User: The target is an Hpt domain-containing protein from Burkholderiales.

Target sequence: MSTTSQNGQGFTFLDVERALDQVGDVAALHEMLDMLQDSLERDVPKIAALLAEGNVKSANRLLHALKGFIPIFCIDALCDHVTRVETFSKTASAEDVTPLYAVLRNDLEKLQSDIDHYMG

Starting binder: QEEERRRRRRRRILILLLLRFEGLAGEGSEESEEEAEKIMKELEKAIKEFPDDDLKEFAIDILNSYREAQ

In silico complex, binder last:
Amino acid sequence: MSTTSQNGQGFTFLDVERALDQVGDVAALHEMLDMLQDSLERDVPKIAALLAEGNVKSANRLLHALKGFIPIFCIDALCDHVTRVETFSKTASAEDVTPLYAVLRNDLEKLQSDIDHYMG
Amino acid sequence: QEEERRRRRRRRILILLLLRFEGLAGEGSEESEEEAEKIMKELEKAIKEFPDDDLKEFAIDILNSYREAQ
């Protein structure tokens, strides 16, 4: 199944052209994306677990890290989505954040798929 | 050209340090804490010379959060 590209590269959220323009080295980009994928595999389910425990402060800390990394590699639509959920989690209960995070998680999983396709 | 290559190299270094730091901070072992402290010193050095932008701001936020948790 082909992912509809929003940036002409065949990806949903990953923006290889933006990332390469900033770092200028394909080998470095591959290393960074491998590390980002490891972080996503760990943190995407961990955020859900922390919210289920009522630990919104720790969930926000992980969302904040994503908010910082996503703009390096991804189109603005994903950056904005992560930012909205991260900002809400600063003041809202875990109960209120949980449904918003569930929607964001779907997008983060699409990013994981994009990274897999790019890395191959 | 030369300036652009130096700017990209500085960005690469900072991004890689941040990704490594984030990975270590999640582990919680005594060994990863020692390595995280070494990376923190490298981050401080890299930030000092880094242009004011969102990546620098993010790096400063990450360091402040780690120091606060100490």
């Amino acid at each position: 199944m082909s992912t509809t590209s929003q940036n002409g590269q065949g990806f949903t959220f990953l923006d290889v052209e933006r990332a390469l323009d900033q770092v200028g080295d394909v080998a470095a980009l591959h290393e960074m994306l491998d590390m980002l994928q490891d972080s996503l595999e760990r943190d995407v389910p961990k955020i859900a677990a922390l919210l289920a425990e009522g630990n919104v402060k720790s969930a926000n800390r992980l969302l904040h890290a994503l908010k910082g990394f996503i703009p390096i590699f991804c189109i603005d639509a994903l950056c904005d989505h992560v930012t909205r959920v991260e900002t809400f989690s600063k003041t809202a209960s875990a109960e209120d954040v949980t449904p918003l995070y569930a929607v964001l998680r779907n997008d983060l999983e699409k990013l994981q798929s994009d990274i897999d396709h790019y890395m191959g | 050209q030369e300036e652009e290559r130096r700017r990209r190299r500085r960005r690469r270094i900072l991004i890689l340090l941040l990704l490594r730091f984030e990975g270590l901070a999640g582990e919680g072992s005594e060994e990863s804490e020692e390595e995280a402290e070494k990376i923190m010193k490298e981050l401080e050095k890299a930030i000092k010379e880094f242009p004011d932008d969102d990546l620098k701001e993010f790096a400063i936020d990450i360091l402040n959060s780690y120091r606060e948790a100490q």

Expert: All structures and binding outcomes here are computed predictions, not experimental measurements.

User: What does R11H/D61F do to the starting binder?

Expert: Binder R11 hydrogen-bonds to target Q22, and binder D61 rests against target H64. The pair is expected to hurt badly. No reliable bound structure emerges, so neither change can be singled out.

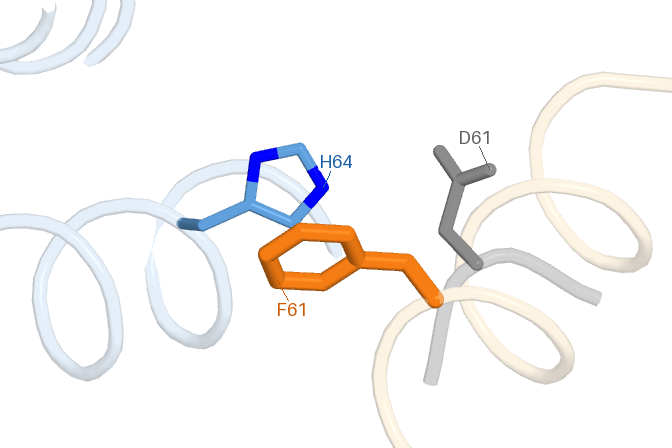
D61F beside target H64, with the old side chain gray, the new one orange and target residues blue. These views use one predicted model apiece and draw its polar contacts as dashes; some don't hold up in repeat predictions, and the text doesn't count them.

User: What about R8M/R12V/E22D?

Expert: R8 makes a salt bridge and a backbone hydrogen bond with target D21, R12 bonds to the backbone of target V23, and E22 lies against target A65 and F69. The predicted effect is strongly negative. The binder's placement becomes uncertain, perhaps because methionine and valine cannot replace the arginines' hydrogen bonds.

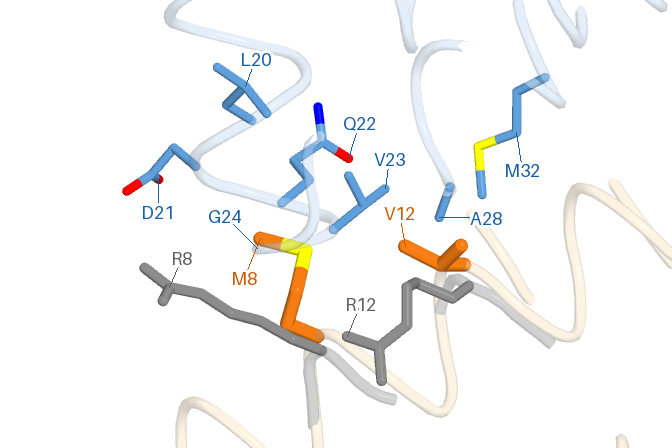
R12V and R8M overlaid on the parent's pose, near target D21, V23 and M32.

User: And R20M/E22I?

Expert: R20 touches target M35, while E22 meets target A65 and F69. This variant is predicted to be highly deleterious. Both new residues keep those partners, so local contacts do not explain it, though binder R8 and R12 lose their bonds to the target backbone.

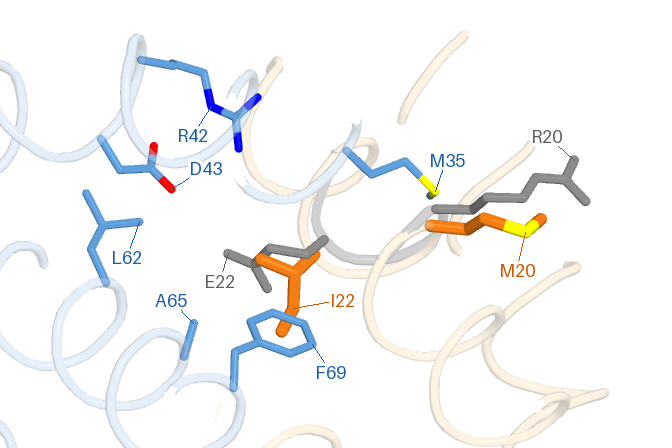
E22I and R20M with target M35, A65 and F69.

User: How does R8F/I15V/D61I fare?

Expert: R8 pairs with target D21, I15 sits against target M32 and I72, and D61 contacts target H64. Together the changes are expected to hurt severely. There is no dependable pose, but a lost salt bridge and reduced hydrophobic bulk at position 15 may contribute.

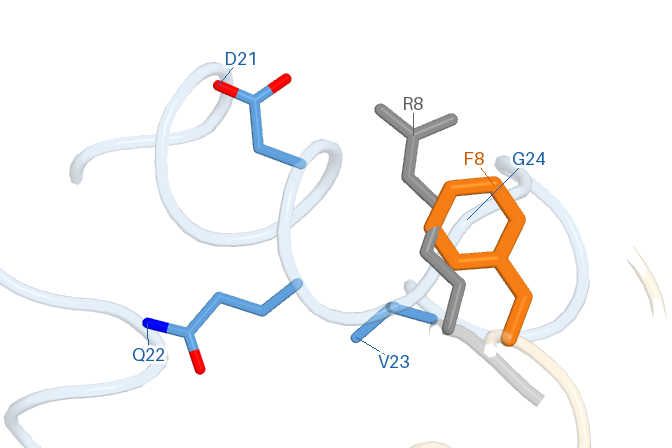
R8F near target D21, Q22, V23 and G24.

User: What happens with R8Q/E33K?

Expert: R8 has its salt bridge and backbone bond to target D21, while E33, on binder helix 2, has no lasting target contact. The predicted effect is positive, and this variant becomes the parent. Q8 keeps the backbone bond and settles against target Q22, V23 and G24, suggesting that fit to this loop matters more than charge. K33 makes no steady contact, though its contribution cannot be separated.

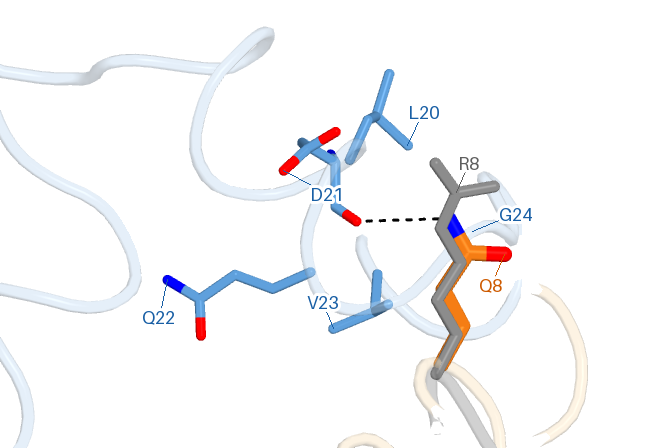
R8Q beside target D21, Q22, V23 and G24.

User: On that parent, what does L16Y/G23N/A69L do?

Expert: L16 contacts target E31 and M32, G23 only grazes target R42, and A69 hardly reaches target R61. The combination is expected to help and is carried forward. Y16 lies against target E31 and M35, N23 hydrogen-bonds to target R42 and the backbone of M35 and S39, and L69 meets target R61. The larger side chains probably extend the interface along helices 1 and 3, but none can take sole credit.

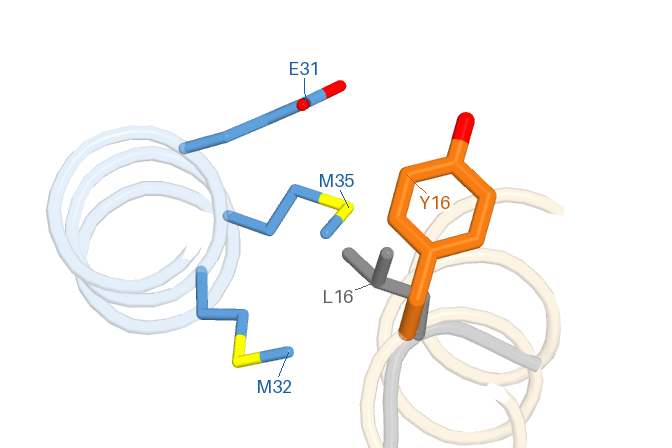
L16Y with target E31, M32 and M35.

User: What about N23Q/F58E?

Expert: N23 bonds to target M35, S39 and R42, and F58 covers target A65, G68 and F69. A large negative effect is predicted. Q23 bonds to target D38 and R42 instead, and E58 retains only target G68. The longer amide may fit less well, and a carboxylate probably suits that nonpolar patch poorly.

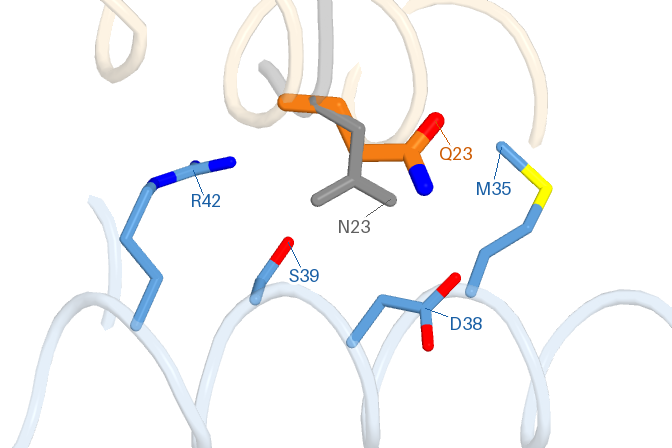
N23Q among target M35, D38, S39 and R42.

User: And I15M/S65N?

Expert: I15 nestles against target M32 and I72, while S65 just brushes target R61. These changes are predicted to be strongly deleterious. N65 gains contact with target R61, but M15 trades target M32 for Q22, and binder Q8 loses its bond to target D21. Flexible methionine may seat helix 1 less well than branched isoleucine.

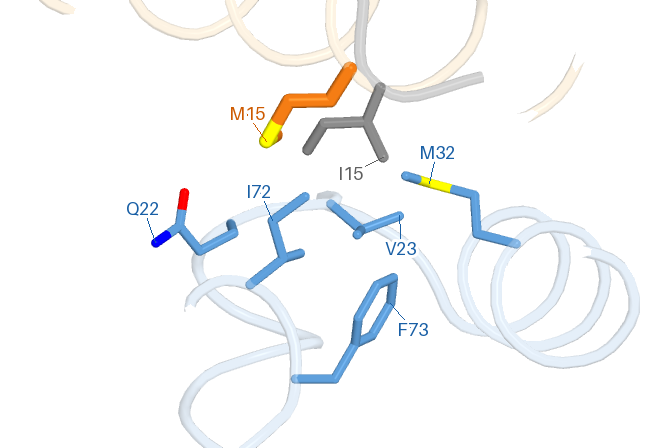
I15M near target Q22, M32 and I72.

User: How does L18I/L19K come out?

Expert: L18 touches target F69, and L19 fills a hydrophobic patch formed by target M32, M35, L36 and F69. The variant is expected to hurt greatly. It cannot be placed with confidence, plausibly because burying lysine's charge in that patch is costly.

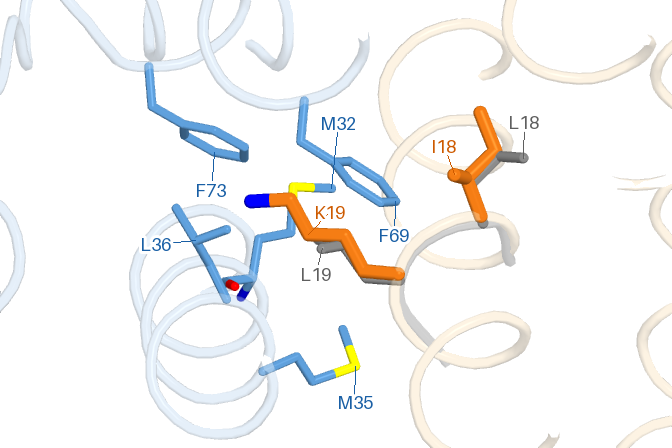
L19K and L18I overlaid on the parent's pose, with target M32, M35, L36 and F69.

User: What is the effect of R12E/E27W?

Expert: R12 bonds to the target's V23 backbone and lies along its D25, A28 and M32, whereas E27 scarcely meets target R42. The predicted effect is sharply negative. W27 stays peripheral, while E12 gives up arginine's contacts and puts a negative charge near target D25. Repulsion and the lost bond are the likely causes.

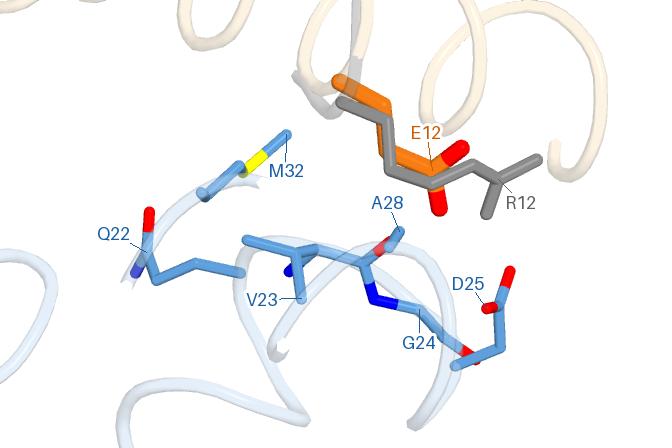
R12E beside target V23, D25, A28 and M32.

User: What about R12Q/E22Y/L69F?

Expert: R12 holds the backbone of target V23, E22 touches target F69 and bonds through its own backbone to target R42, and L69 leans on target R61. This set is predicted to be neutral, so the parent stays. Q12 keeps the backbone bond and adds one to target D25, Y22 hydrogen-bonds to target D43, and binder F69 still meets target R61. Position 12 may need a hydrogen-bond donor more than a charge, although gains and losses could be cancelling.

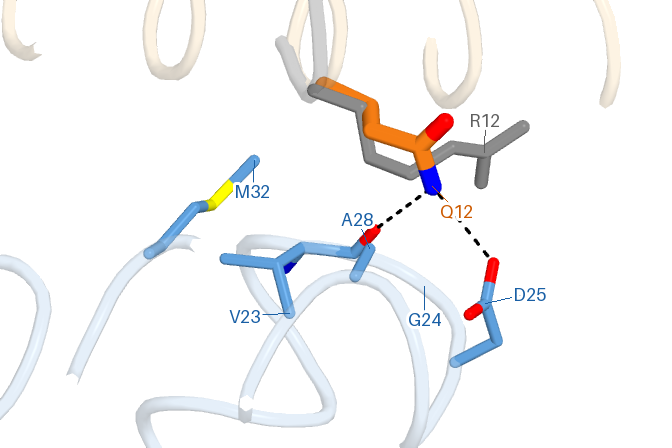
R12Q with target V23, D25 and A28.

User: And F58L/I62W?

Expert: F58 spans target A65, G68 and F69, and I62 also touches target A65. The pair is expected to hurt considerably. L58 contacts target P71 instead, and W62 only skims the vacated patch. Moving the bulk one turn along helix 3 seems to shift how the binder sits.

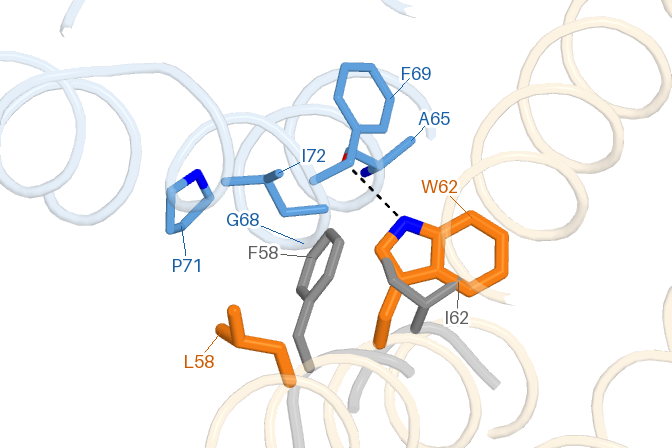
F58L and I62W near target A65, G68, F69 and P71, with the parent overlaid on the new pose.

User: How about L55G/F58I/L69Y?

Expert: L55 lightly touches target I72, F58 covers the patch around target G68, and L69 contacts target R61. The prediction is a strongly deleterious effect. Y69 keeps its partner, but G55 has no steady contact and I58 reaches only target G68. Isoleucine probably covers too little surface, and glycine may also destabilize the helix.

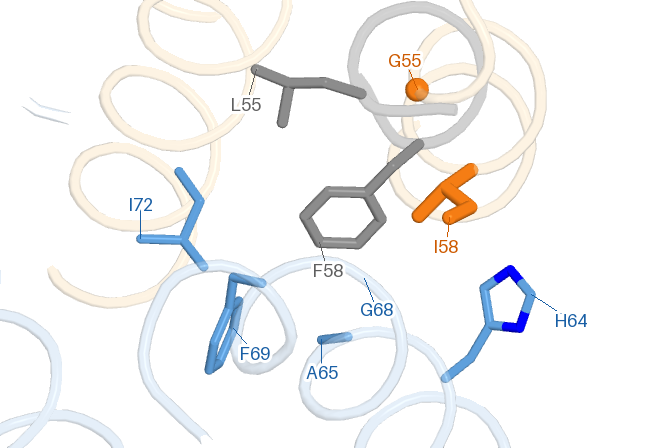
F58I and L55G with target A65, G68, F69 and I72.

User: What does L18Y/F58W do?

Expert: Both L18 and F58 contact target F69, with F58 also over target A65 and G68. The predicted effect is very negative. Y18 reaches target A65 and F69, while W58 leaves target F69 and bonds to the backbone of target H64. Binder Q8 loses its bond to target D21. Contacts remain plentiful and offer no clear explanation, though two larger rings may crowd the site.

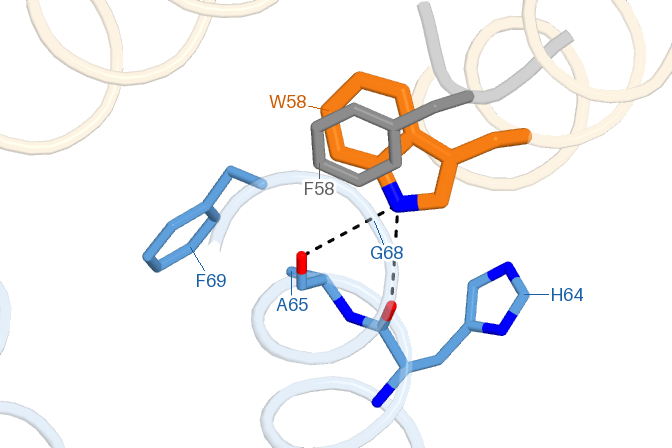
F58W beside target H64, A65, G68 and F69.

User: And I15E/L19D?

Expert: I15 and L19 share target M32 and between them reach target M35, L36, F69 and I72. These changes are expected to hurt a great deal. No trustworthy pose results, probably because two carboxylates would have to shed water against a nonpolar surface.

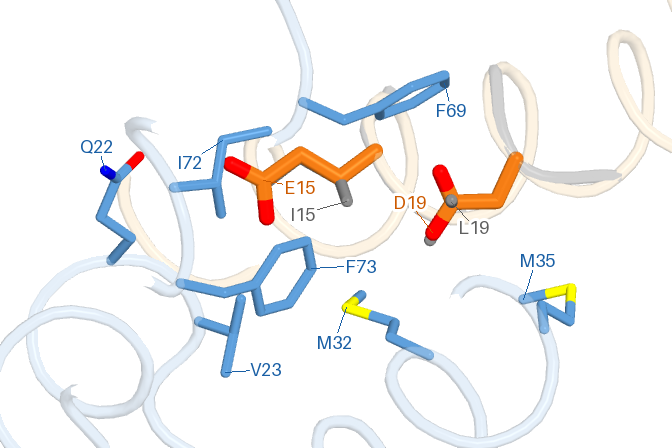
L19D and I15E overlaid on the parent's pose, near target M32, M35, F69 and I72.

User: What happens with E22H/L63V?

Expert: E22 contacts target F69 and uses its backbone to bond to target R42, while L63 has no persistent target contact. The variant is predicted to be beneficial and becomes the parent. H22 stays against target F69 and hydrogen-bonds to target D43, and V63 remains off the interface. Replacing an acid near that aspartate with a donor plausibly explains the gain, though V63 could contribute indirectly.

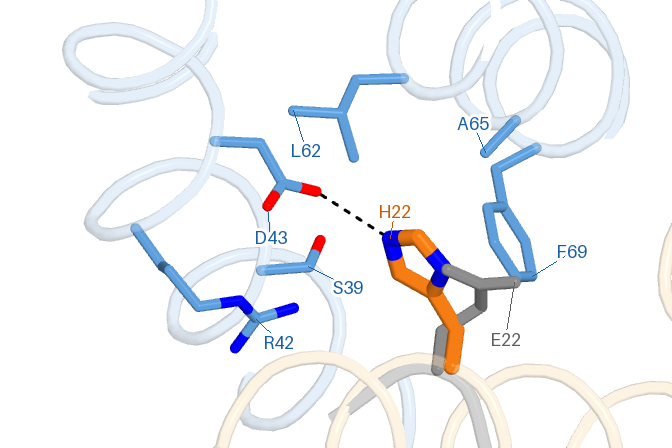
E22H among target R42, D43 and F69.

User: What about R20K/I62M?

Expert: R20 now only brushes target M35, and I62 rests on target A65. Essentially no change is predicted, and the parent is kept. K20 stays marginal, while M62 switches to target F69, apparently exchanging one nonpolar contact for a comparable one.

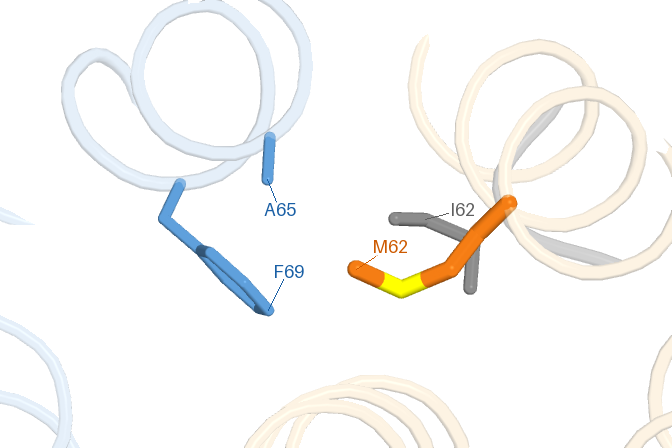
I62M with target A65 and F69.

User: Which design is best overall?

Expert: It carries R8Q/L16Y/E22H/G23N/E33K/L63V/A69L, has a confidently modelled interface, and is predicted to bind far better than the start.

Final binder: QEEERRRQRRRRILIYLLLRFHNLAGEGSEESKEEAEKIMKELEKAIKEFPDDDLKEFAIDIVNSYRELQ

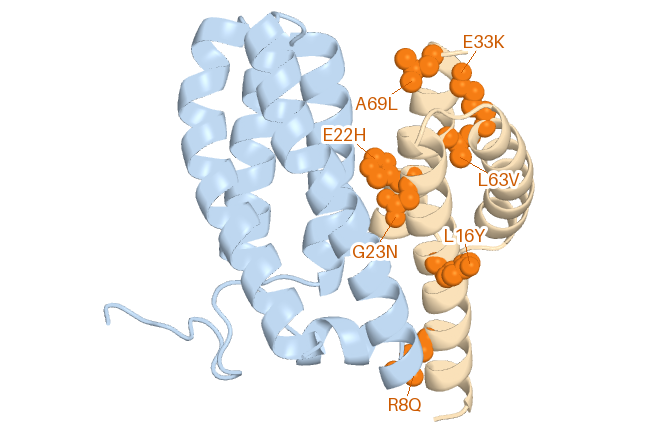
The final complex, with the target pale blue, the binder pale orange and side chains that differ from the start as orange spheres.

User: What does this target want from a binder?

Expert: The predictions favor a hydrophobic center, with binder I15, L18 and L19 against target M32, M35, L36, F69 and I72, and binder F58 over target A65, G68 and F69. Binder Y16 extends the packing to target E31, a nonpolar side chain at 62 adjoins the center, and binder L69 reaches target R61.

Around that center, they favor hydrogen bonds: binder Q8, R11 and R12 to target D21, Q22 and V23, a donor such as histidine at 22 to target D43, and asparagine at 23 to target M35 and R42. On helix 3, binder D61 and S65 bond to target H64 and R61.

They disfavor charges at binder positions 15 and 19, an acid at 12, a longer amide at 23, and replacing F58 with glutamate, leucine, isoleucine or tryptophan. Every variant combines changes, so these preferences for single positions remain inferences.